# Side-chain changes in an antibody Fv designed against a DUF2769 domain-containing protein

The target was a DUF2769 domain-containing protein from Candidatus Lokiarchaeota archaeon.

Target sequence: MMKPMKNMGGMKPPADWPKAVTLKCQKCGATQAAPMHCGKPMAVRKVDGKDMLTCWMGPGCGKAEIPLHHDLPMRAA

Starting Fv, with each chain numbered sequentially: VH: QVQLQESGAELMKPGASVKLSCKTSGYTFTNYYMEWLKQRPGHGLEWVGEILAGYRLIKYNEKFKGRATFTADTSSNMAYMQLSSLTTEDSAIYYCARIGIDREIPMDYWGQGTSVTVSS VL: DIVMTQSPSSLSVSAGEKVTLSCKSSQSLLNDDNGTNLLAWYQQKPGQAPKLLIYGASTRYSGVPDRFTGSGSGTDFTLTISSVQAEDLAVYYCQNYFIPPYTFGAGTKLELK

Folding the sequences together gives this model.
């Protein structure tokens, strides 16, 4: 089955897509929830070799920079 | 007190660009999406798109892609929408509104609206 | 795009009457991760911005009178006003806030006789 270029409607999330994503400061341990996008939390994935928060429908649907806390990128816990 | 204060009315000519502002106070700006809505008389409400400034996350309604541009200034708690290549169909009231990053409660606070009139 | 269809388009009633407004979505608004329907109802009075009434299909926003009740799931949703008051004159909109674009219904205009 050929993959459509742009139509993301009716896609099913990957089976391993997390139900919740928590970002944690590498220095102090403070936490915050990742943004919700298209009904699921955004999760950290590689986009052009860079770690980014990504919508489950793909980076074309939504991608975001991982915020800094104490001058370090937060990490998914 | 949560407040969203929009810029004043705009009178524009076709083909021009307009930049609308939304000044916020009373909440943590970077924890909320800023939503932009268009309302023409008789046509209801239309979602233009959104920006989550703290994450540089932007989504446009495809109907406005290439013409709408969202920016934000987190130091002044200001959100902006620029709309280019204006036509008379862009005459409307434009609202800003917020939604939290968890999207549990939708648009609970709105600006008062900015009237844009495009005429020859 | 998820199409939101509201009915009726307008309604004229006497104060104290019960009214029921319908909203149907072309796709399910149920988030199966948590069982929440991402459907909102807004009230817009003349010359004002919309105000949030109901979110999650059935949860009243803070300060909303309990005469307003949201119900339904999936694709079929209802807003009920158990005893209409004079101040309820407005247009009522439903909205998809699940999957972008976040579309609105065309609205139901409530008028008092």
């Amino acid at each position: 089955m050929m993959k459509p270029m742009k139509n993301m409607g009716g896609m099913k999330p990957p089976a391993d897509w997390p139900k919740a994503v928590t970002l944690k400061c590498q220095k102090c341990g403070a936490t915050q929830a990742a943004p919700m996008h298209c009904g699921k939390p955004m999760a950290v994935r590689k986009v052009d070799g860079k770690d980014m928060l990504t919508c489950w429908m793909g980076p074309g649907c939504g991608k975001a920079e991982i915020p800094l806390h104490h001058d370090l990128p937060m990490r998914a816990a | 007190q949560v407040q969203l204060q929009e810029s004043g009315a705009e009178l524009m000519k076709p083909g021009a660009s307009v930049k609308l502002s939304c000044k916020t106070s009373g909440y943590t700006f970077t924890n909320y999406y800023m939503e932009w809505l268009k309302q023409r008389p008789g046509h209801g409400l239309e979602w233009v798109g959104e920006i989550l400034a703290g994450y540089r996350l932007i989504k446009y309604n495809e109907k406005f892609k290439g013409r709408a541009t969202f920016t934000a200034d987190t130091s002044s708690n200001m959100a902006y929408m620029q709309l280019s290549s204006l036509t008379t169909e862009d005459s409307a009231i434009y609202y800003c509104a917020r939604i939290g990053i968890d999207r549990e409660i939708p648009m609970d606070y709105w600006g008062q609206g900015t009237s844009v009139t495009v005429s020859s | 795009d998820i199409v939101m269809t509201q009915s009726p388009s307008s309604l004229s009633v006497s104060a104290g009457e019960k009214v029921t407004l319908s909203c149907k979505s072309s796709q399910s608004l149920l988030n199966d991760d948590n069982g929440t329907n991402l459907l909102a109802w807004y009230q817009q009075k003349p010359g004002q911005a919309p105000k949030l009434l109901i979110y999650g299909a059935s949860t009243r926003y803070s300060g909303v009178p309990d005469r307003f009740t949201g119900s339904g799931s999936g694709t079929d949703f209802t807003l009920t006003i158990s005893s209409v008051q004079a101040e309820d004159l407005a247009v009522y909109y439903c909205q998809n806030y699940f999957i972008p674009p976040y579309t609105f219904g065309a609205g139901t205009k409530l008028e008092l006789k």

None of these binders was made or assayed; all structures and binding effects are computed predictions.

## 1. VH Asp102Trp

Asp102, in CDR-H3 of the starting template, only grazed target Met36. Predicted affinity declined sharply with Asp102Trp. The variant could not be placed reliably on the target, suggesting that the loop could not accommodate a bulky indole here.

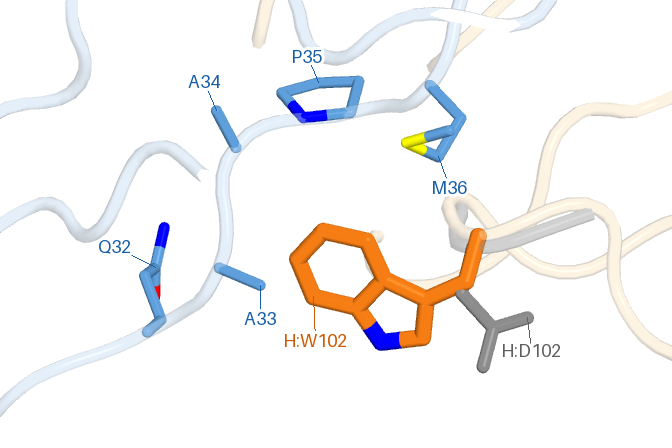
VH Asp102Trp near target Gln32 to Met36, with the old side chain in gray, the new one in orange and target residues in blue. Dashes in these pictures mark polar contacts in a single prediction; only those that persist from model to model count as bonds in the text.

## 2. VH Asp102Asn

This candidate replaced the same aspartate, at the edge of target Met36, with its neutral amide. Modelled binding was essentially unaffected, and the template was retained. Asn102 made the same marginal contact, so size probably mattered more here than charge.

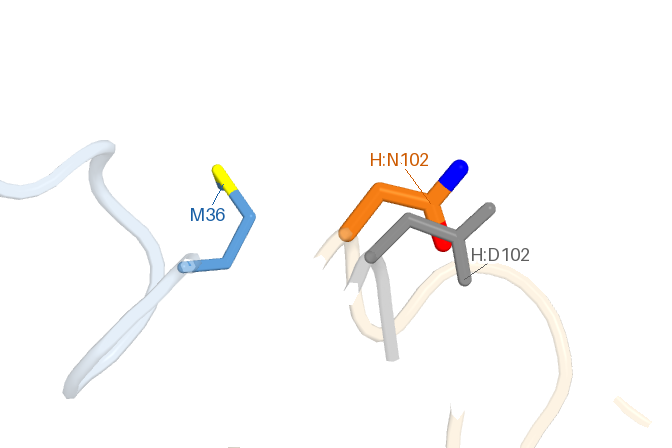
VH Asp102Asn beside target Met36.

## 3. VH Arg103Leu

Arg103, in CDR-H3, lay against target Met36. In the Arg103Leu variant, predicted recognition was far better, and this candidate became the template.

Leu103 contacted both Met36 and His37. VH Tyr33 also gained contact with His37, while VH Glu50 hydrogen-bonded to it and VH Lys59 to the target Gly60 backbone. VH Leu57 lost contact with His37, and VL Pro100 with target Cys38. A compact nonpolar side chain probably suited the methionine and let the binder settle around the histidine.

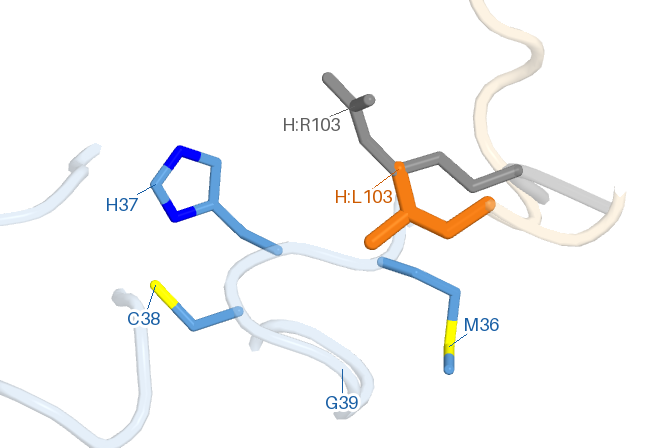
VH Arg103Leu with target Met36, His37, Cys38 and Gly39.

## 4. VH Leu57Ala

Leu57, in CDR-H2, rested on target Met42, Lys63 and Ala64. Predicted affinity fell below that of the template with Leu57Ala. Ala57 reached only Ala64, and VH Tyr33 and Glu50 lost their contacts with target His37. A methyl group was probably too small to cover this patch.

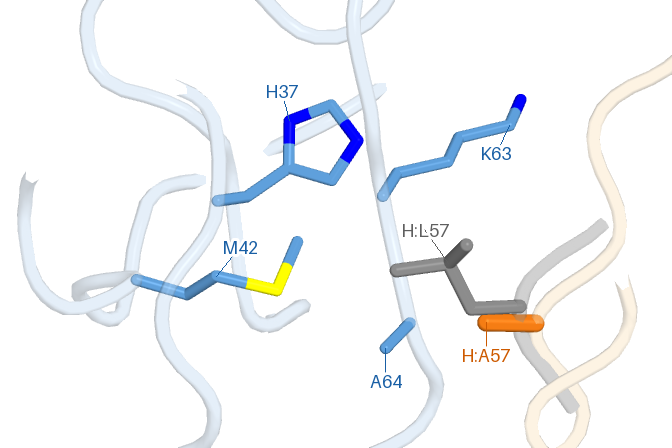
VH Leu57Ala with target His37, Met42, Lys63 and Ala64.

## 5. VH Tyr55His

Tyr55, in CDR-H2, hydrogen-bonded to target Gln32, lay against Pro35, Leu53 and Pro67, and formed a backbone-to-backbone hydrogen bond with Glu65. Tyr55His was predicted to compromise binding severely.

His55 kept Pro35 and the backbone bond and reached Ala64, but lost Gln32, Leu53 and Pro67. VH Leu57 regained target His37, while the VH Glu50 bond to His37 and the VL Ile99 contact with target Met11 disappeared. The smaller, more polar ring apparently could not span this largely hydrophobic surface.

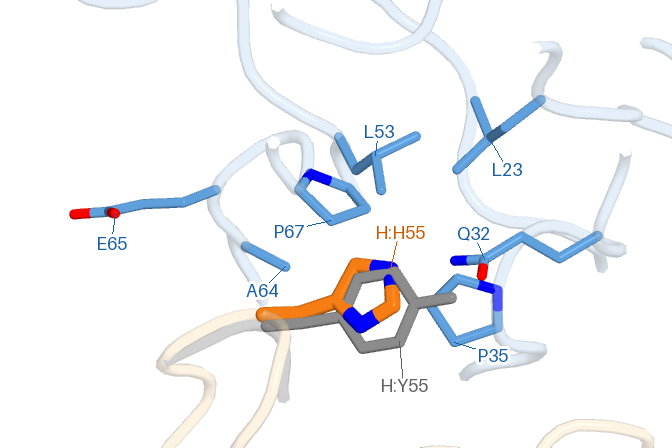
VH Tyr55His with target Gln32, Pro35, Leu53, Ala64, Glu65 and Pro67.

## 6. VH Tyr33Leu

Tyr33, in CDR-H1, hydrogen-bonded to the target Met36 backbone and leaned on His37. In the Tyr33Leu variant, computed recognition was much poorer, and no dependable binding mode emerged. Leucine offered neither a hydroxyl nor an aromatic face, and either loss could have been responsible.

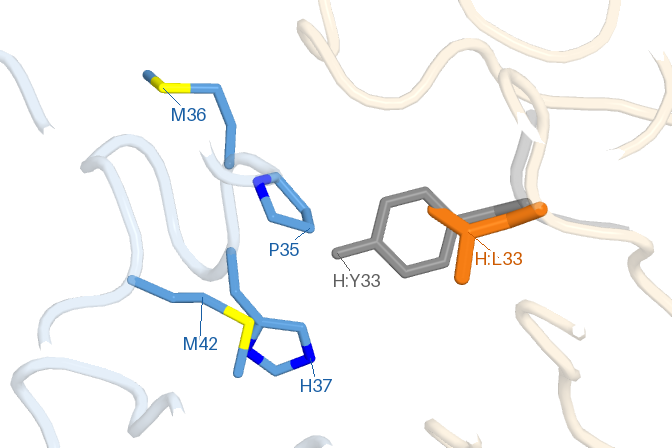
VH Tyr33Leu with target Pro35, Met36, His37 and Met42.

## 7. VH Leu103Tyr

Leu103 sat against target Met36 and His37. Predicted affinity dropped steeply with Leu103Tyr. Tyr103 touched only Met36, and VH Tyr33 and Glu50 also let go of His37. VH Leu57 shifted from target Lys63 to Gly62, and VL Pro100 regained Cys38. Like arginine, tyrosine was probably too long or polar to permit the close fit around His37.

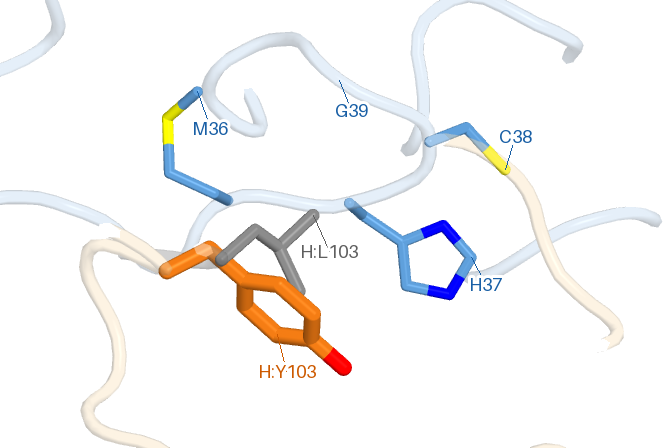
VH Leu103Tyr with target Met36, His37, Cys38 and Gly39.

## 8. VH Leu52Ala

Leu52, in CDR-H2, covered target Pro35. Leu52Ala was expected to weaken binding greatly. Ala52 made no persistent target contact, VH Tyr33 and Glu50 lost His37, and VH Leu57 lost Lys63. A new hydrogen bond from VH Tyr55 to the target Ala33 backbone did not compensate. Leucine's packing on the proline probably steadied the neighbouring contacts.

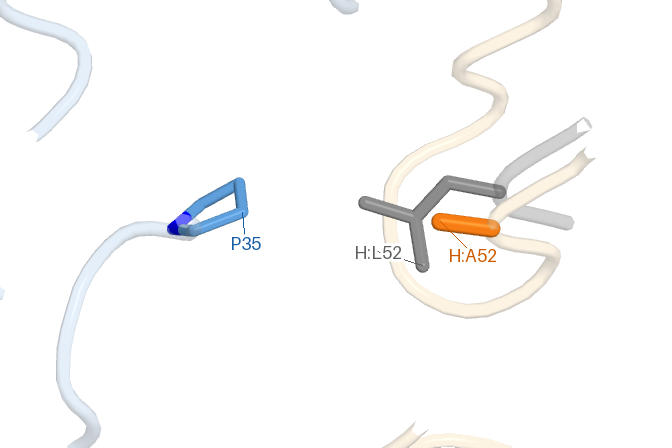
VH Leu52Ala beside target Pro35.

## 9. VL Ile99Ser

Ile99, in CDR-L3, touched target Met11, Cys38 and Met57. In the Ile99Ser variant, modelled recognition was far poorer. Ser99 retained only Cys38, and VL Phe98 lost target Cys38 and Gly39. A small polar residue likely gave too little nonpolar surface to hold the loop against these sulfur-containing side chains.

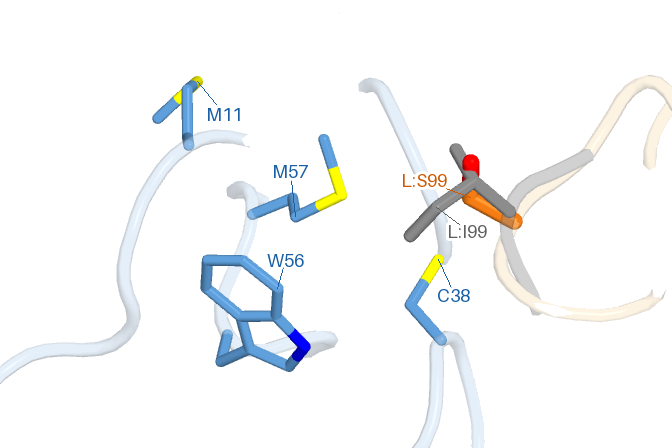
VL Ile99Ser with target Met11, Cys38, Trp56 and Met57.

## 10. VH Leu57Phe

Leu57 contacted target Met42, Lys63 and Ala64 in the template. Predicted affinity improved with Leu57Phe, which was carried forward. Phe57 kept those contacts and added His37 and Gly62. The broader ring probably filled the patch more completely, outweighing the loss of the VH Lys59 bond to target Gly60 and the VL Ile99 contact with Met11.

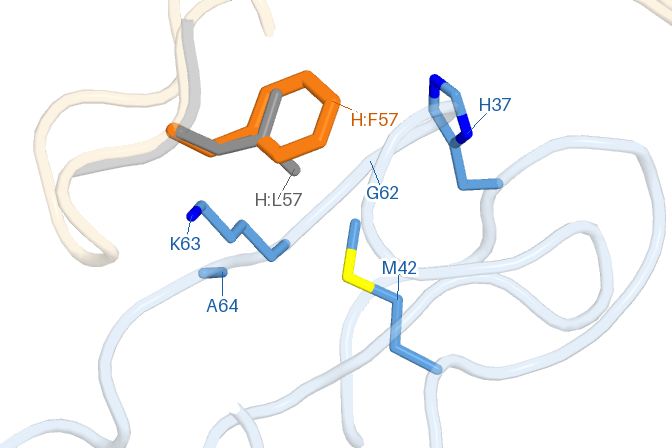
VH Leu57Phe with target His37, Met42, Gly62, Lys63 and Ala64.

## 11. VH Tyr33Lys

Tyr33 still bonded to the target Met36 backbone and touched His37. Tyr33Lys was predicted to impair binding severely, and the complex could not be modelled with confidence. Lysine can donate hydrogen bonds, but it is flexible and charged. Together with the leucine result, this suggested a need for a rigid ring bearing a donor.

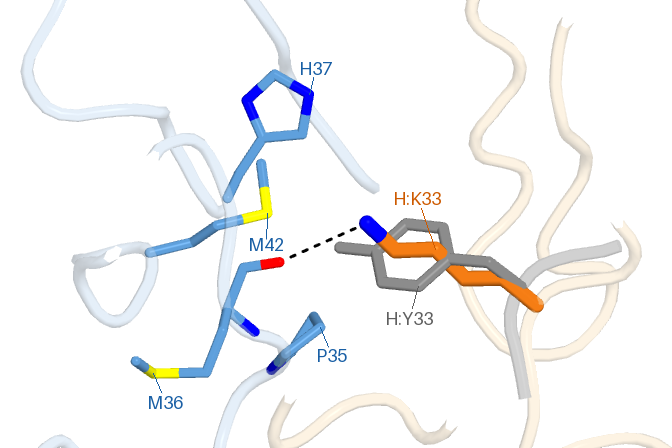
VH Tyr33Lys with target Pro35, Met36, His37 and Met42.

## 12. VL Thr36Ile

Thr36, in CDR-L1, made no lasting contact with the target. In the Thr36Ile variant, predicted recognition remained about the same, and the change was not adopted. Ile36 also stayed clear of the target, so its added hydrophobicity presumably had nothing to act on.

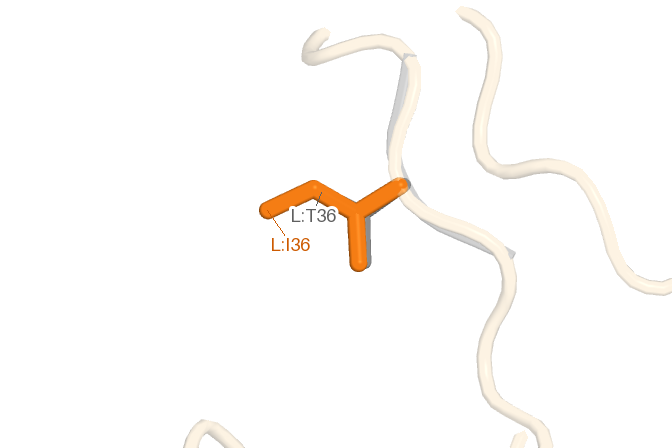
VL Thr36Ile, with no target residue near enough to be drawn.

## 13. VH Glu50Ile

Glu50, in CDR-H2, hydrogen-bonded to target His37. Computed affinity declined heavily with Glu50Ile, and no credible bound arrangement was found. Isoleucine cannot accept a hydrogen bond, which probably left the histidine without a polar partner.

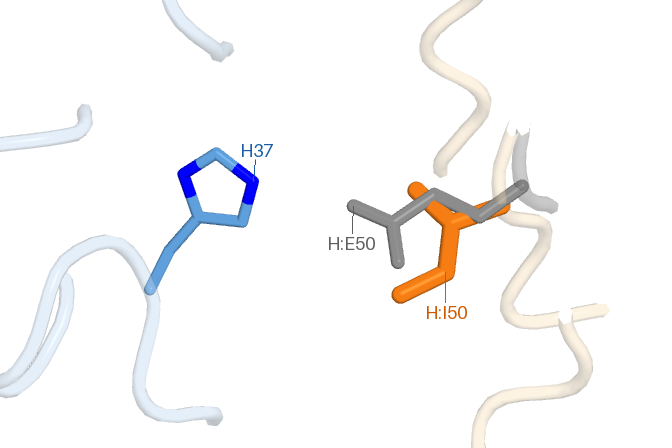
VH Glu50Ile beside target His37.

## 14. VH Phe57Gln

Phe57 spanned target His37, Met42, Gly62, Lys63 and Ala64. Phe57Gln was expected to reduce binding greatly, and the variant's position on the target was uncertain. A flexible polar amide was probably a poor substitute for the nonpolar surface of leucine or phenylalanine.

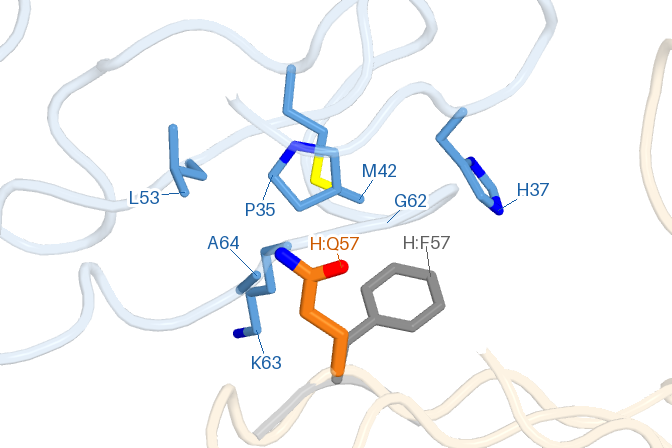
VH Phe57Gln with target His37, Met42, Gly62, Lys63 and Ala64.

## 15. VL Phe98Tyr

Phe98, in CDR-L3, lay over target Cys38 and Gly39. In the Phe98Tyr variant, modelled recognition was intact but no better, so the template stood. Tyr98 made the same contacts, suggesting that the ring did the work and the hydroxyl added little.

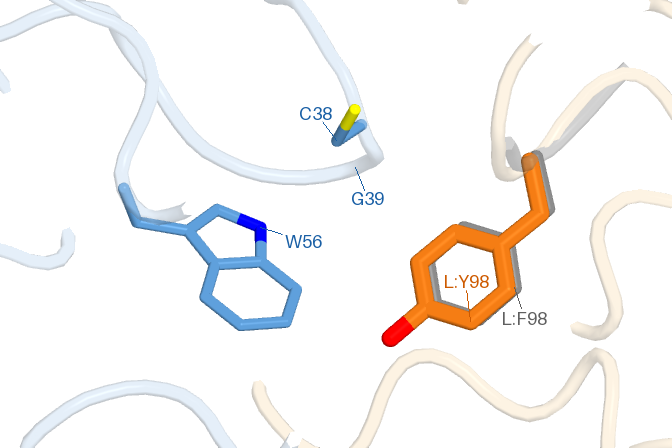
VL Phe98Tyr with target Cys38, Gly39 and Trp56.

## 16. VH Tyr55Trp

Tyr55 hydrogen-bonded to target Gln32 and the Glu65 backbone, and covered Pro35, Leu53 and Pro67. Predicted affinity rose with Tyr55Trp, and this candidate became the template.

Trp55 kept the backbone bond and the nonpolar contacts, reached Leu23, and packed against Gln32 instead of hydrogen-bonding to it. VH Lys59 regained its bond to the target Gly60 backbone. The order of histidine, tyrosine and tryptophan suggested that ring area mattered more than the Gln32 bond.

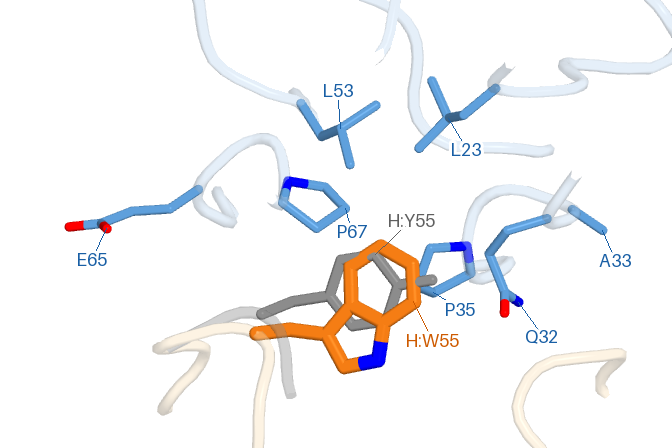
VH Tyr55Trp with target Leu23, Gln32, Pro35, Leu53, Glu65 and Pro67.

## 17. VH Phe57Lys

Phe57 again lay across target His37, Met42 and Gly62 to Ala64. Phe57Lys was predicted to compromise binding heavily, and no reliable complex was obtained. As with glutamine, a polar tip probably suited this patch poorly, and the charge may also have been unfavorable near target Lys63.

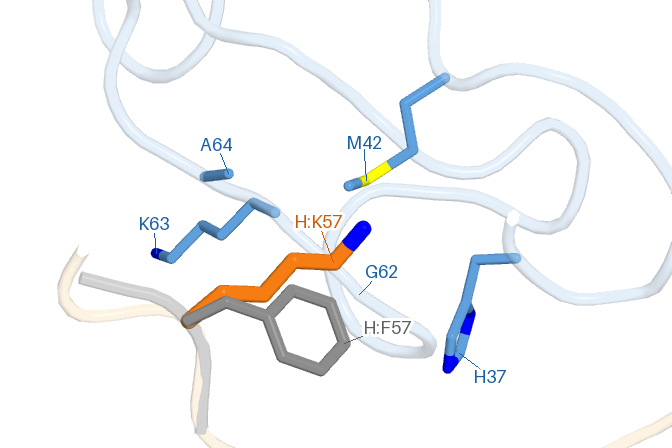
VH Phe57Lys with target His37, Met42, Gly62, Lys63 and Ala64.

## Final design and target preferences

The best design carried VH Tyr55Trp/Leu57Phe/Arg103Leu. It was predicted to bind far better than the starting Fv, with a confidently modelled interface.

Final sequence: VH: QVQLQESGAELMKPGASVKLSCKTSGYTFTNYYMEWLKQRPGHGLEWVGEILAGWRFIKYNEKFKGRATFTADTSSNMAYMQLSSLTTEDSAIYYCARIGIDLEIPMDYWGQGTSVTVSS VL: DIVMTQSPSSLSVSAGEKVTLSCKSSQSLLNDDNGTNLLAWYQQKPGQAPKLLIYGASTRYSGVPDRFTGSGSGTDFTLTISSVQAEDLAVYYCQNYFIPPYTFGAGTKLELK

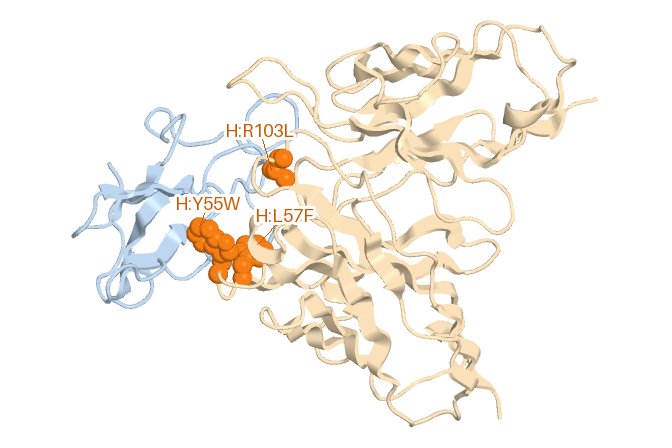
The whole final complex, with the target in pale blue, the binder in pale orange and side chains that differ from the start as orange spheres.

The predictions favored close enclosure of the target loop from Pro35 to Gly39, especially His37. This called for tyrosine at VH 33, a hydrogen-bond acceptor such as glutamate at VH 50, and medium-sized aliphatic residues at VH 52, VH 103 and VL 99. Either phenylalanine or tyrosine served at VL 98. Nearby, large aromatics were favored: tryptophan at VH 55 over target Leu23, Pro35, Leu53 and Pro67, and phenylalanine at VH 57 over His37, Met42 and Gly62 to Ala64.

Other polar contacts persisted but were never varied. VH Arg56 formed a salt bridge with target Glu65, as VL Asp33 did with Lys19 and Lys40. VH Lys59, VH Ile101 and VL Asn31 hydrogen-bonded to the target backbone.

The predictions disfavored smaller side chains at VH 52, 55 and 57 and VL 99, polar or charged ones at VH 57, and loss of VH Tyr33 or Glu50. Added bulk was favored only where it covered more target surface, and bulky aromatics at VH 102 and 103 were strongly disfavored.